# Design review: a minibinder for a zinc ribbon protein

The starting design was a 94-residue helical minibinder directed at a C4-type zinc ribbon domain-containing protein from Verrucomicrobiota.

Target: MNELIRNLLKLQSLEFSKTAQDSEKEIEALRALVPPPILGHYDRLRARAKKGVSAVRNQVCTGCHVQVPRAVEINIMHGEDIQICENCGRYLYLPDASEPELPEVQPSGKAGVKTRRRPKAVAVA

Starting binder: SKEKIRVLKKIEKRLERLIDIAEEKRSLESFKRRARRFRRYAFRLMEKYGFESSDPFLIDQMLKKMKKSVKAGDYKHLRRLGRRYMRILMELNQ

Modelled complex:
Amino acid sequence: MNELIRNLLKLQSLEFSKTAQDSEKEIEALRALVPPPILGHYDRLRARAKKGVSAVRNQVCTGCHVQVPRAVEINIMHGEDIQICENCGRYLYLPDASEPELPEVQPSGKAGVKTRRRPKAVAVA
Amino acid sequence: SKEKIRVLKKIEKRLERLIDIAEEKRSLESFKRRARRFRRYAFRLMEKYGFESSDPFLIDQMLKKMKKSVKAGDYKHLRRLGRRYMRILMELNQ
Repeated sequence: MNELIRNLLKLQSLEFSKTAQDSEKEIEALRALVPPPILGHYDRLRARAKKGVSAVRNQVCTGCHVQVPRAVEINIMHGEDIQICENCGRYLYLPDASEPELPEVQPSGKAGVKTRRRPKAVAVA
Repeated sequence: SKEKIRVLKKIEKRLERLIDIAEEKRSLESFKRRARRFRRYAFRLMEKYGFESSDPFLIDQMLKKMKKSVKAGDYKHLRRLGRRYMRILMELNQ
């Protein structure tokens, strides 16, 4: 489990990066490590500008912000097979309990900066 | 494609019957037997109509979760799984 998800996470970080073209050989190598059906699903999400892998935090899929059923969370904890969000189709993993939250890089996200100064950061409720 | 969507609607109809019977019987053994028959039906159609290999993979993921829902007696979740996975499959094949 961990190695497959780890490979998908590395692949995602490279393919959604602004410098993806600089990593073509590493991308090709990572893609070769992922079973074709699993990679195909990831690719179909990527073709729609969606990240194919999301963390589960506070019982929520961080990709679509929908609550993950307890049964799915338990299956991820047991490290069985790869798990998919029932709402958005992203692959799921549980970050280490001590792992800090990291900012996520969005594809083409730089264009949204000037229009996305959210008043919500000021109006903390 | 339109043809793949028609096939997925056939698969969805058969899946709805699997779910209905599972809720009626409330037996994990009955579900496992019928799910295997559903899987064979779905995979055969997906092969015949040239679906991507990720589509049978999604069916297997759905069935694994459904087995656990039946084991837990959570039939609301079982029906939600069917609806949500079929939606994902249809979106990916438009």

The binder sat with its third and fourth helices against the target. Its Phe57 lay among the target's Pro37, Ile38, Ile82, Ile84 and Tyr91. To one side, binder residues 52, 54, 55 and 91–93 met a target helix carrying His41, Arg44 and Arg48. To the other, several binder side chains gathered around the target's loop residue Glu86.

All structures and binding changes here were predicted by computer, not measured. Each variant was compared with its parent, the best design up to that point.

## 1. Asp55Glu, Lys68Leu, Arg84His

The binder's Asp55 formed a salt bridge with the target's Arg44, Lys68 hydrogen-bonded to target Asn75, and Arg84 lay against target Glu86. The modelled complex was much looser with these substitutions. Glu55 kept the bridge and His84 bonded to the Glu86 backbone, but Leu68 made no lasting contact. Losing the Asn75 bond may have contributed, though no substitution was tested alone.

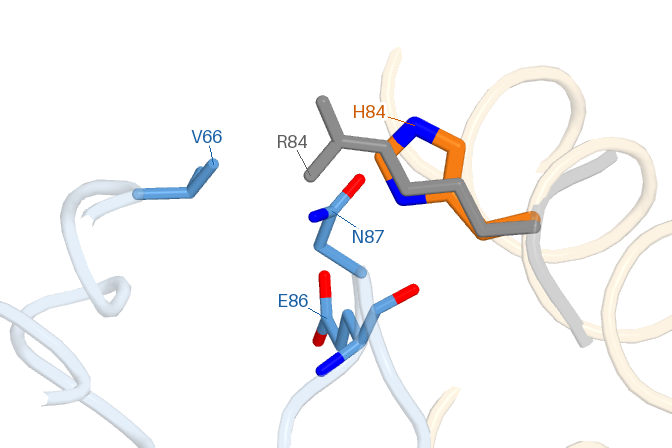
Arg84His near target Val66, Glu86 and Asn87, with the old side chain gray, the new one orange and target residues blue. Dashes in these pictures mark polar contacts in a single prediction; some don't hold up in repeat predictions, and the text doesn't count them.

## 2. Leu92Lys

The binder's Leu92 rested against the target's Arg44 and shared a backbone hydrogen bond with it. With lysine there, predicted binding fell sharply, and the binder could not be placed reliably. A positive charge beside target Arg44 and Arg48 was probably repelled.

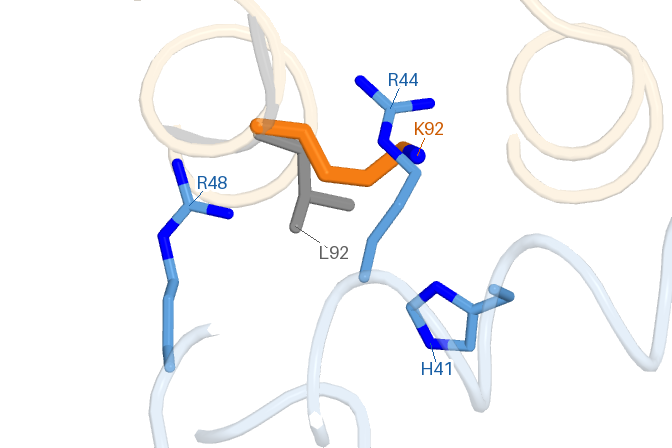
Leu92Lys laid onto the parent's pose, near target His41, Arg44 and Arg48.

## 3. Phe57Thr, Tyr85Trp, Leu92Met

The binder's Phe57 filled the target's hydrophobic patch, while Tyr85 touched target Glu86 and Leu92 target Arg44. This variant was predicted to bind far worse. Trp85 added target Ile84 and Met92 added His41, but Thr57 reached only Pro37, and the binder's Lys65 lost its polar contacts. The vacated patch was a plausible, though not isolated, cause.

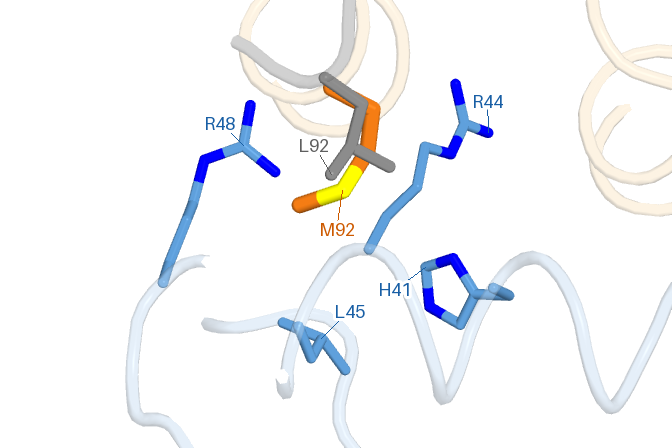
Leu92Met near target His41, Arg44, Leu45 and Arg48.

## 4. Glu52Tyr, Ser53Trp, Tyr85His

These binder positions touched the target's Arg44, Pro37 and Glu86, respectively. The predicted consequence was a loss in binding. Tyr52 stayed against Arg44, Trp53 spread over target Pro36, Pro37 and Gly40, and His85 only grazed the target. The binder's Ser54 lost its hydrogen bond to Arg44, so the added bulk may have disturbed its neighbours.

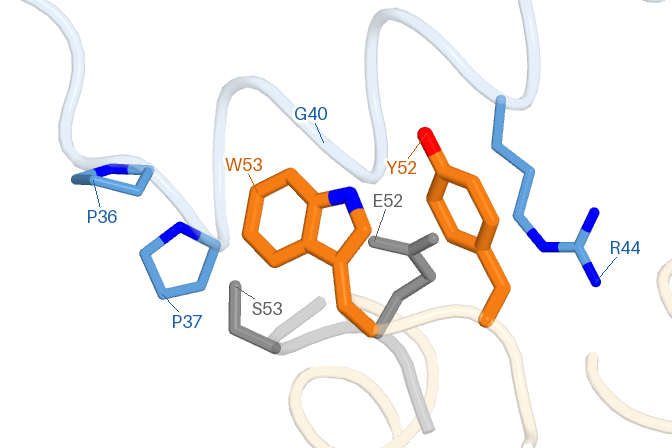
Ser53Trp and Glu52Tyr near target Pro36, Pro37, Gly40 and Arg44.

## 5. Lys65Arg

The binder's Lys65 bonded to the target's Ile84 backbone and formed a salt bridge with Glu86. The complex was predicted to be tighter with arginine, and this variant became the parent. Arg65 gave up the backbone bond, kept the bridge and lay against target Val72 and Glu86, while the binder's Arg80 also bridged to Glu86. Small adjustments around that loop may have mattered more than any single contact.

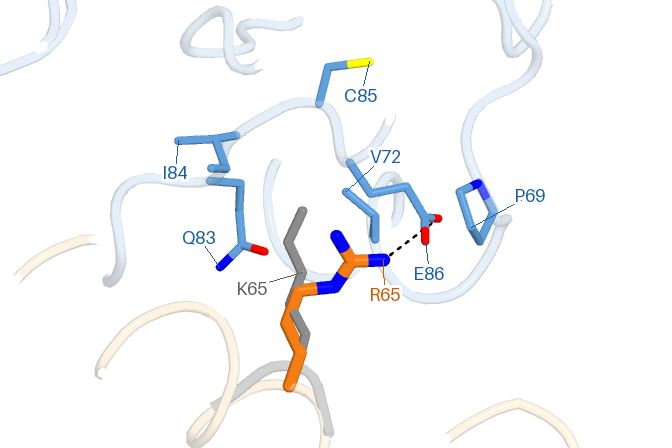
Lys65Arg near target Val72, Ile84 and Glu86.

## 6. Phe57Ile

In the parent, the binder's Phe57 touched the target's Pro37, Ile38 and Tyr91. Isoleucine sent predicted binding steeply down. It retained only Pro37, suggesting that a hydrophobic side chain without the ring's reach could not fill the patch.

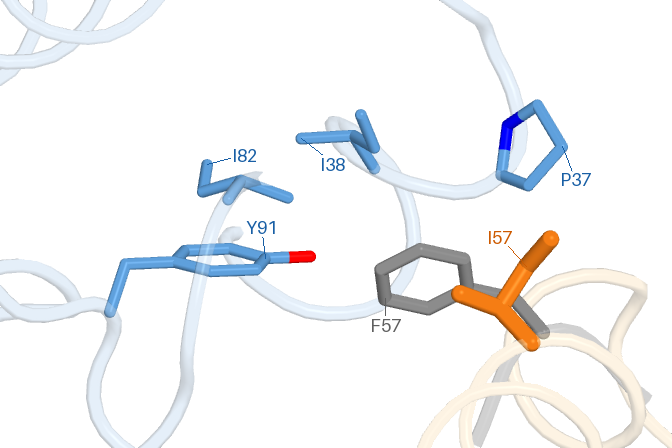
Phe57Ile near target Pro37, Ile38, Ile82 and Tyr91.

## 7. Gln61Lys

The binder's Gln61 hydrogen-bonded to the target's Ile82 backbone. The variant was expected to bind about equally, and the parent stayed. Lys61 kept that bond, touched target Ile84 and bridged to Asp81. Exposed salt bridges often barely repay the cost of shedding water, which may have applied here.

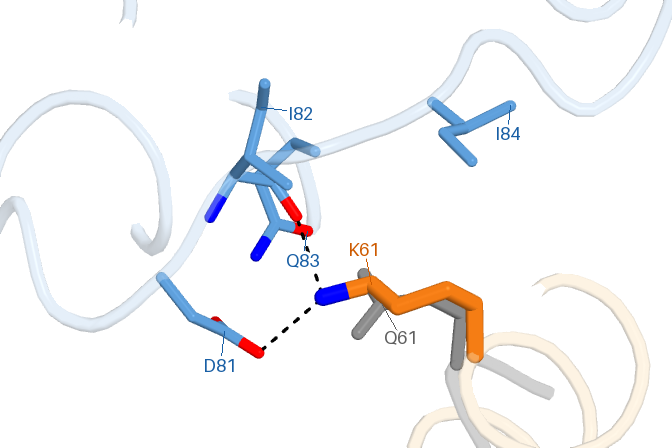
Gln61Lys near target Asp81, Ile82, Gln83 and Ile84.

## 8. Glu52Lys

The binder's loop residue Glu52 lay against the target's Arg44. The computed result of reversing its charge was a large loss. Lys52 still touched Arg44, probably unfavourably given their like charges. Farther away, the binder's Arg65 and Tyr85 no longer rested against target Glu86.

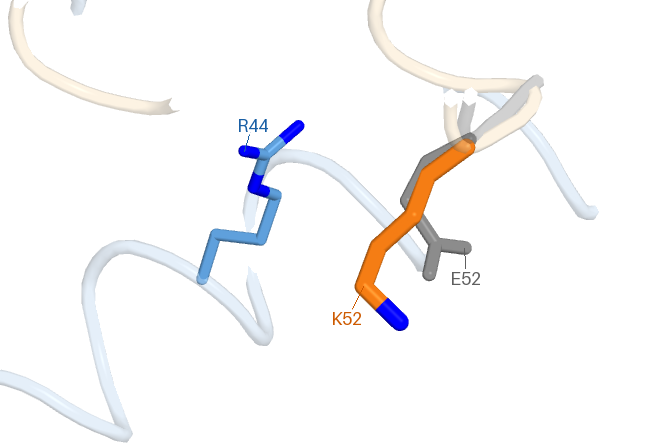
Glu52Lys beside target Arg44.

## 9. Glu52Gln, Asp55Lys, Phe57Leu

The binder's Glu52 and Asp55 both met the target's Arg44, and Phe57 occupied the hydrophobic patch. The predicted complex was far looser than the parent's, with no dependable binding arrangement. Replacing two acids with an amide and a base probably suited Arg44 poorly, but this could not be separated from removal of the ring.

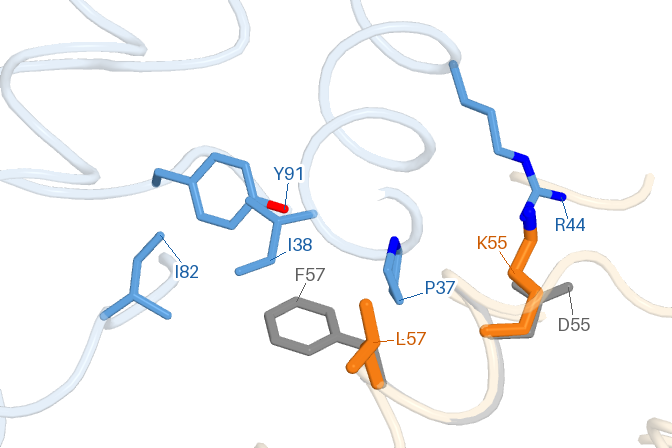
Phe57Leu and Asp55Lys laid onto the parent's pose, near target Pro37, Ile38, Arg44, Ile82 and Tyr91.

## 10. Met90Lys

The binder's Met90 had no persistent contact with the target. Predicted binding was flat with lysine, and the parent stayed. Lys90 also stayed clear of the target, which probably explained why the charge was tolerated.

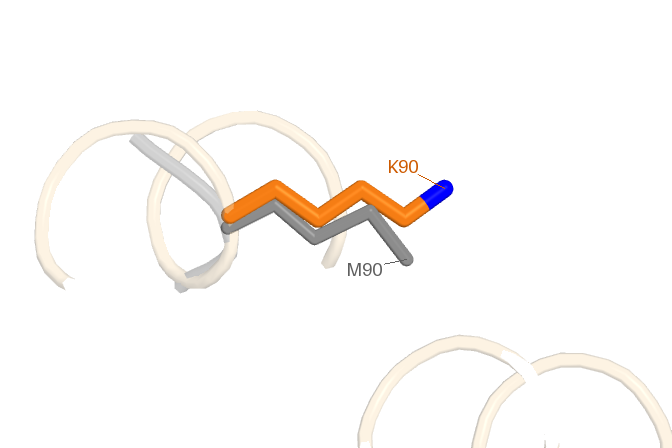
Met90Lys, with no target residue near enough to draw.

## 11. Ser53Asp, Tyr85His, Leu92Asp

The binder's Ser53 touched the target's Pro37, Tyr85 target Ile84 and Glu86, and Leu92 target Arg44. This variant was predicted to bind better and became the parent, carrying all three substitutions forward.

Asp53 kept Pro37, and His85 kept Glu86. Asp92 preserved the Arg44 contacts while adding a hydrogen bond to target His41 and a salt bridge to Arg48. An acid in this basic region was an attractive explanation, consistent with the lysine result in variant 2, but it was never tested alone.

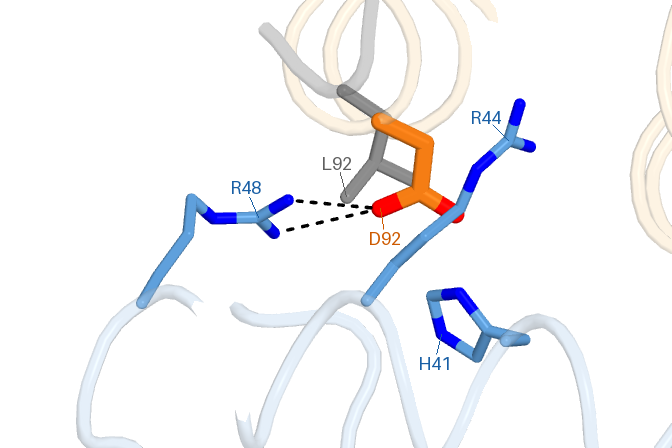
Leu92Asp near target His41, Arg44 and Arg48.

## 12. Glu91Asp

The binder's Glu91 made a backbone hydrogen bond with the target's Arg48. Shortening it brought no predicted difference, and the parent stayed. Asp91 kept both the bond and the charge, so side-chain length seemed to matter little.

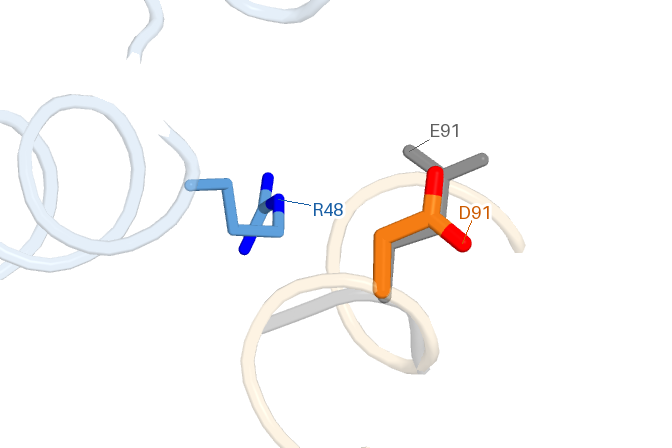
Glu91Asp beside target Arg48.

## 13. Ser54Asn, Phe57Ser, Leu81Tyr

The binder's Ser54 nestled against the target's Pro37, Gly40 and His41 and bonded to Arg44. Phe57 filled the adjacent patch, and Leu81 brushed target Glu86. The modelled complex was much looser, and its geometry was uncertain. Emptying the patch might have sufficed, although asparagine could also have crowded the target helix.

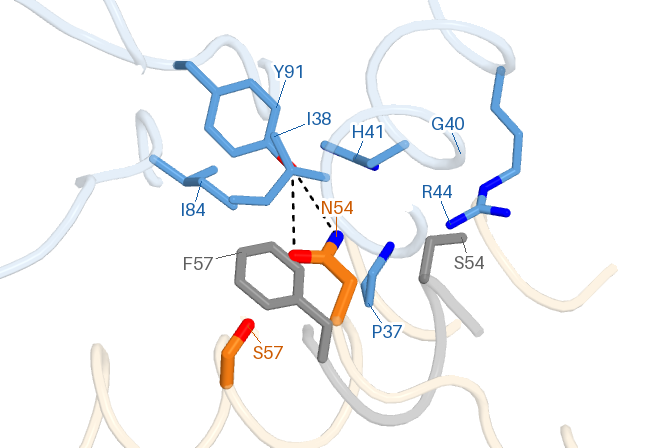
Ser54Asn and Phe57Ser laid onto the parent's pose, near target Pro37, Gly40, His41, Arg44 and Tyr91.

## 14. Phe57Leu

The binder's Phe57 now touched the target's Pro37, Ile38, Ile82 and Tyr91. With leucine, predicted binding went down. Leu57 reached only Pro37, and the binder's Arg65 lost its bridge to target Glu86. The drop was milder than with isoleucine in an earlier parent, but again suggested that the patch needed the ring's size and shape.

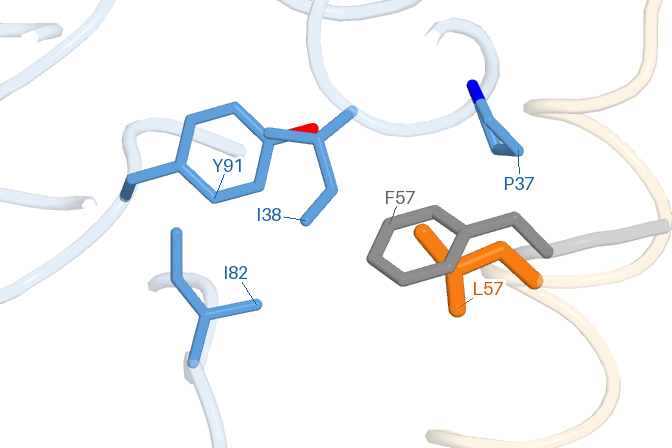
Phe57Leu near target Pro37, Ile38, Ile82 and Tyr91.

## 15. Arg65Pro

The binder's Arg65 lay against the target's Val72 and bridged to Glu86. The proline variant was expected to bind about as well, and the parent stayed. Pro65 had no stable target contact, while the binder's His77 gained a hydrogen bond to Glu86. That may have compensated, but the contacts did not fully explain why a helix-disrupting residue was tolerated.

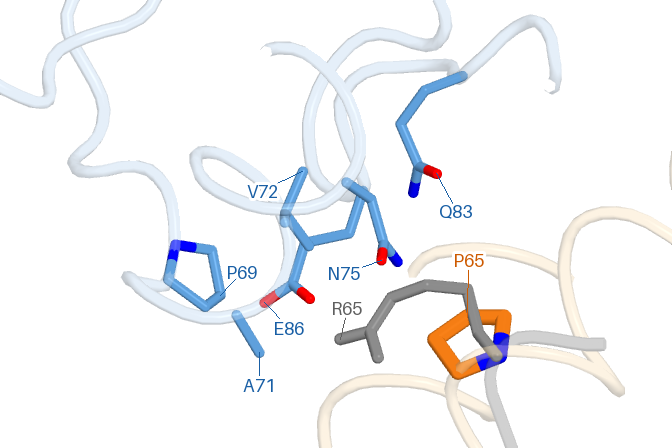
Arg65Pro near target Val72, Asn75 and Glu86.

## 16. Asp53Ile, Arg84Ile, Asn93Tyr

The binder's Asp53 touched the target's Pro37, Arg84 touched target Glu86, and Asn93 hydrogen-bonded to target Arg44. The predicted consequence was a large loss. Ile53 added target Pro36 and Ile84 stayed against Glu86, but Tyr93 left the interface and the binder's Lys68 lost its bond to target Asn75. Greasier side chains probably replaced these polar partners poorly, though their individual effects were unknown.

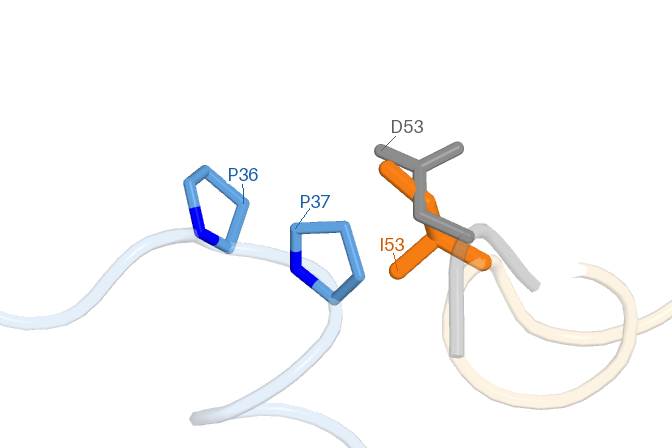
Asp53Ile near target Pro36 and Pro37.

## 17. Glu52Arg, Phe57Ala, Arg87Tyr

The binder's Glu52 lay against the target's Arg44, Phe57 filled the hydrophobic patch, and Arg87 hydrogen-bonded to target Asn87. The complex was predicted to be far looser, with no trustworthy placement of the binder. A base at 52 and a smaller residue at 57 had each been unfavourable alone, so both probably contributed.

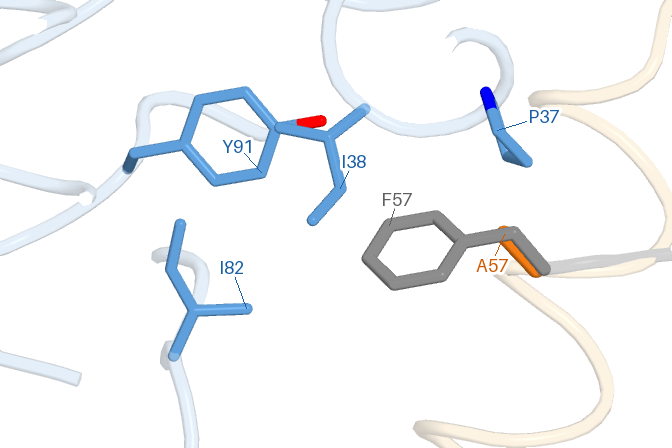
Phe57Ala laid onto the parent's pose, near target Pro37, Ile38, Ile82 and Tyr91.

## The final design and what the target favors

The best design was variant 11, carrying Ser53Asp, Lys65Arg, Tyr85His and Leu92Asp. It was predicted to bind far better than the start, with a confidently modelled interface.

Final binder: SKEKIRVLKKIEKRLERLIDIAEEKRSLESFKRRARRFRRYAFRLMEKYGFEDSDPFLIDQMLKRMKKSVKAGDYKHLRRLGRRHMRILMEDNQ

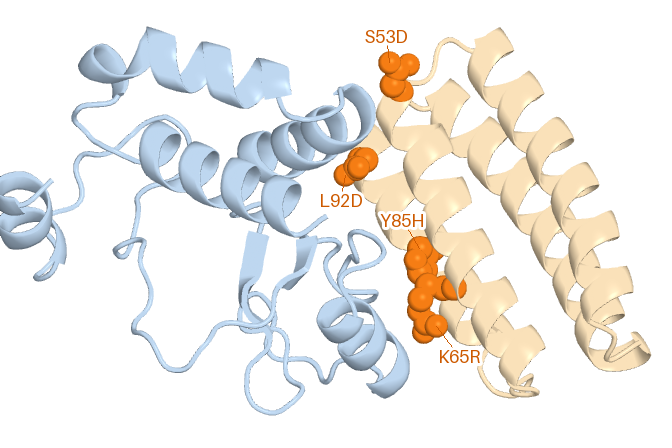
The final complex, with the target pale blue, the binder pale orange and side chains differing from the start as orange spheres.

The predictions favored phenylalanine at binder position 57, spanning the target's Pro37, Ile38, Ile82 and Tyr91. Every variant with a smaller residue there fared worse, although other aromatics were untested.

They also favored acidic and small polar groups facing the target's His41, Arg44 and Arg48. The binder's Glu52, Asp55 and Asp92 supplied the charge, with Ser54 and Asn93 adding hydrogen bonds. The evidence was firmest at 52 and 92, where lysine alone caused large predicted losses.

Around the target's Asn75, Glu86 and Asn87, the best design used Arg65, Lys68, Arg84, His85 and Arg87, though Arg65 proved replaceable in that design. Binder positions 61, 90 and 91 tolerated the substitutions tried. Overall, the predictions favored keeping the ring at 57 and avoiding positive charge at 52 and 92, and, less certainly, avoiding hydrophobic replacements along the polar rim.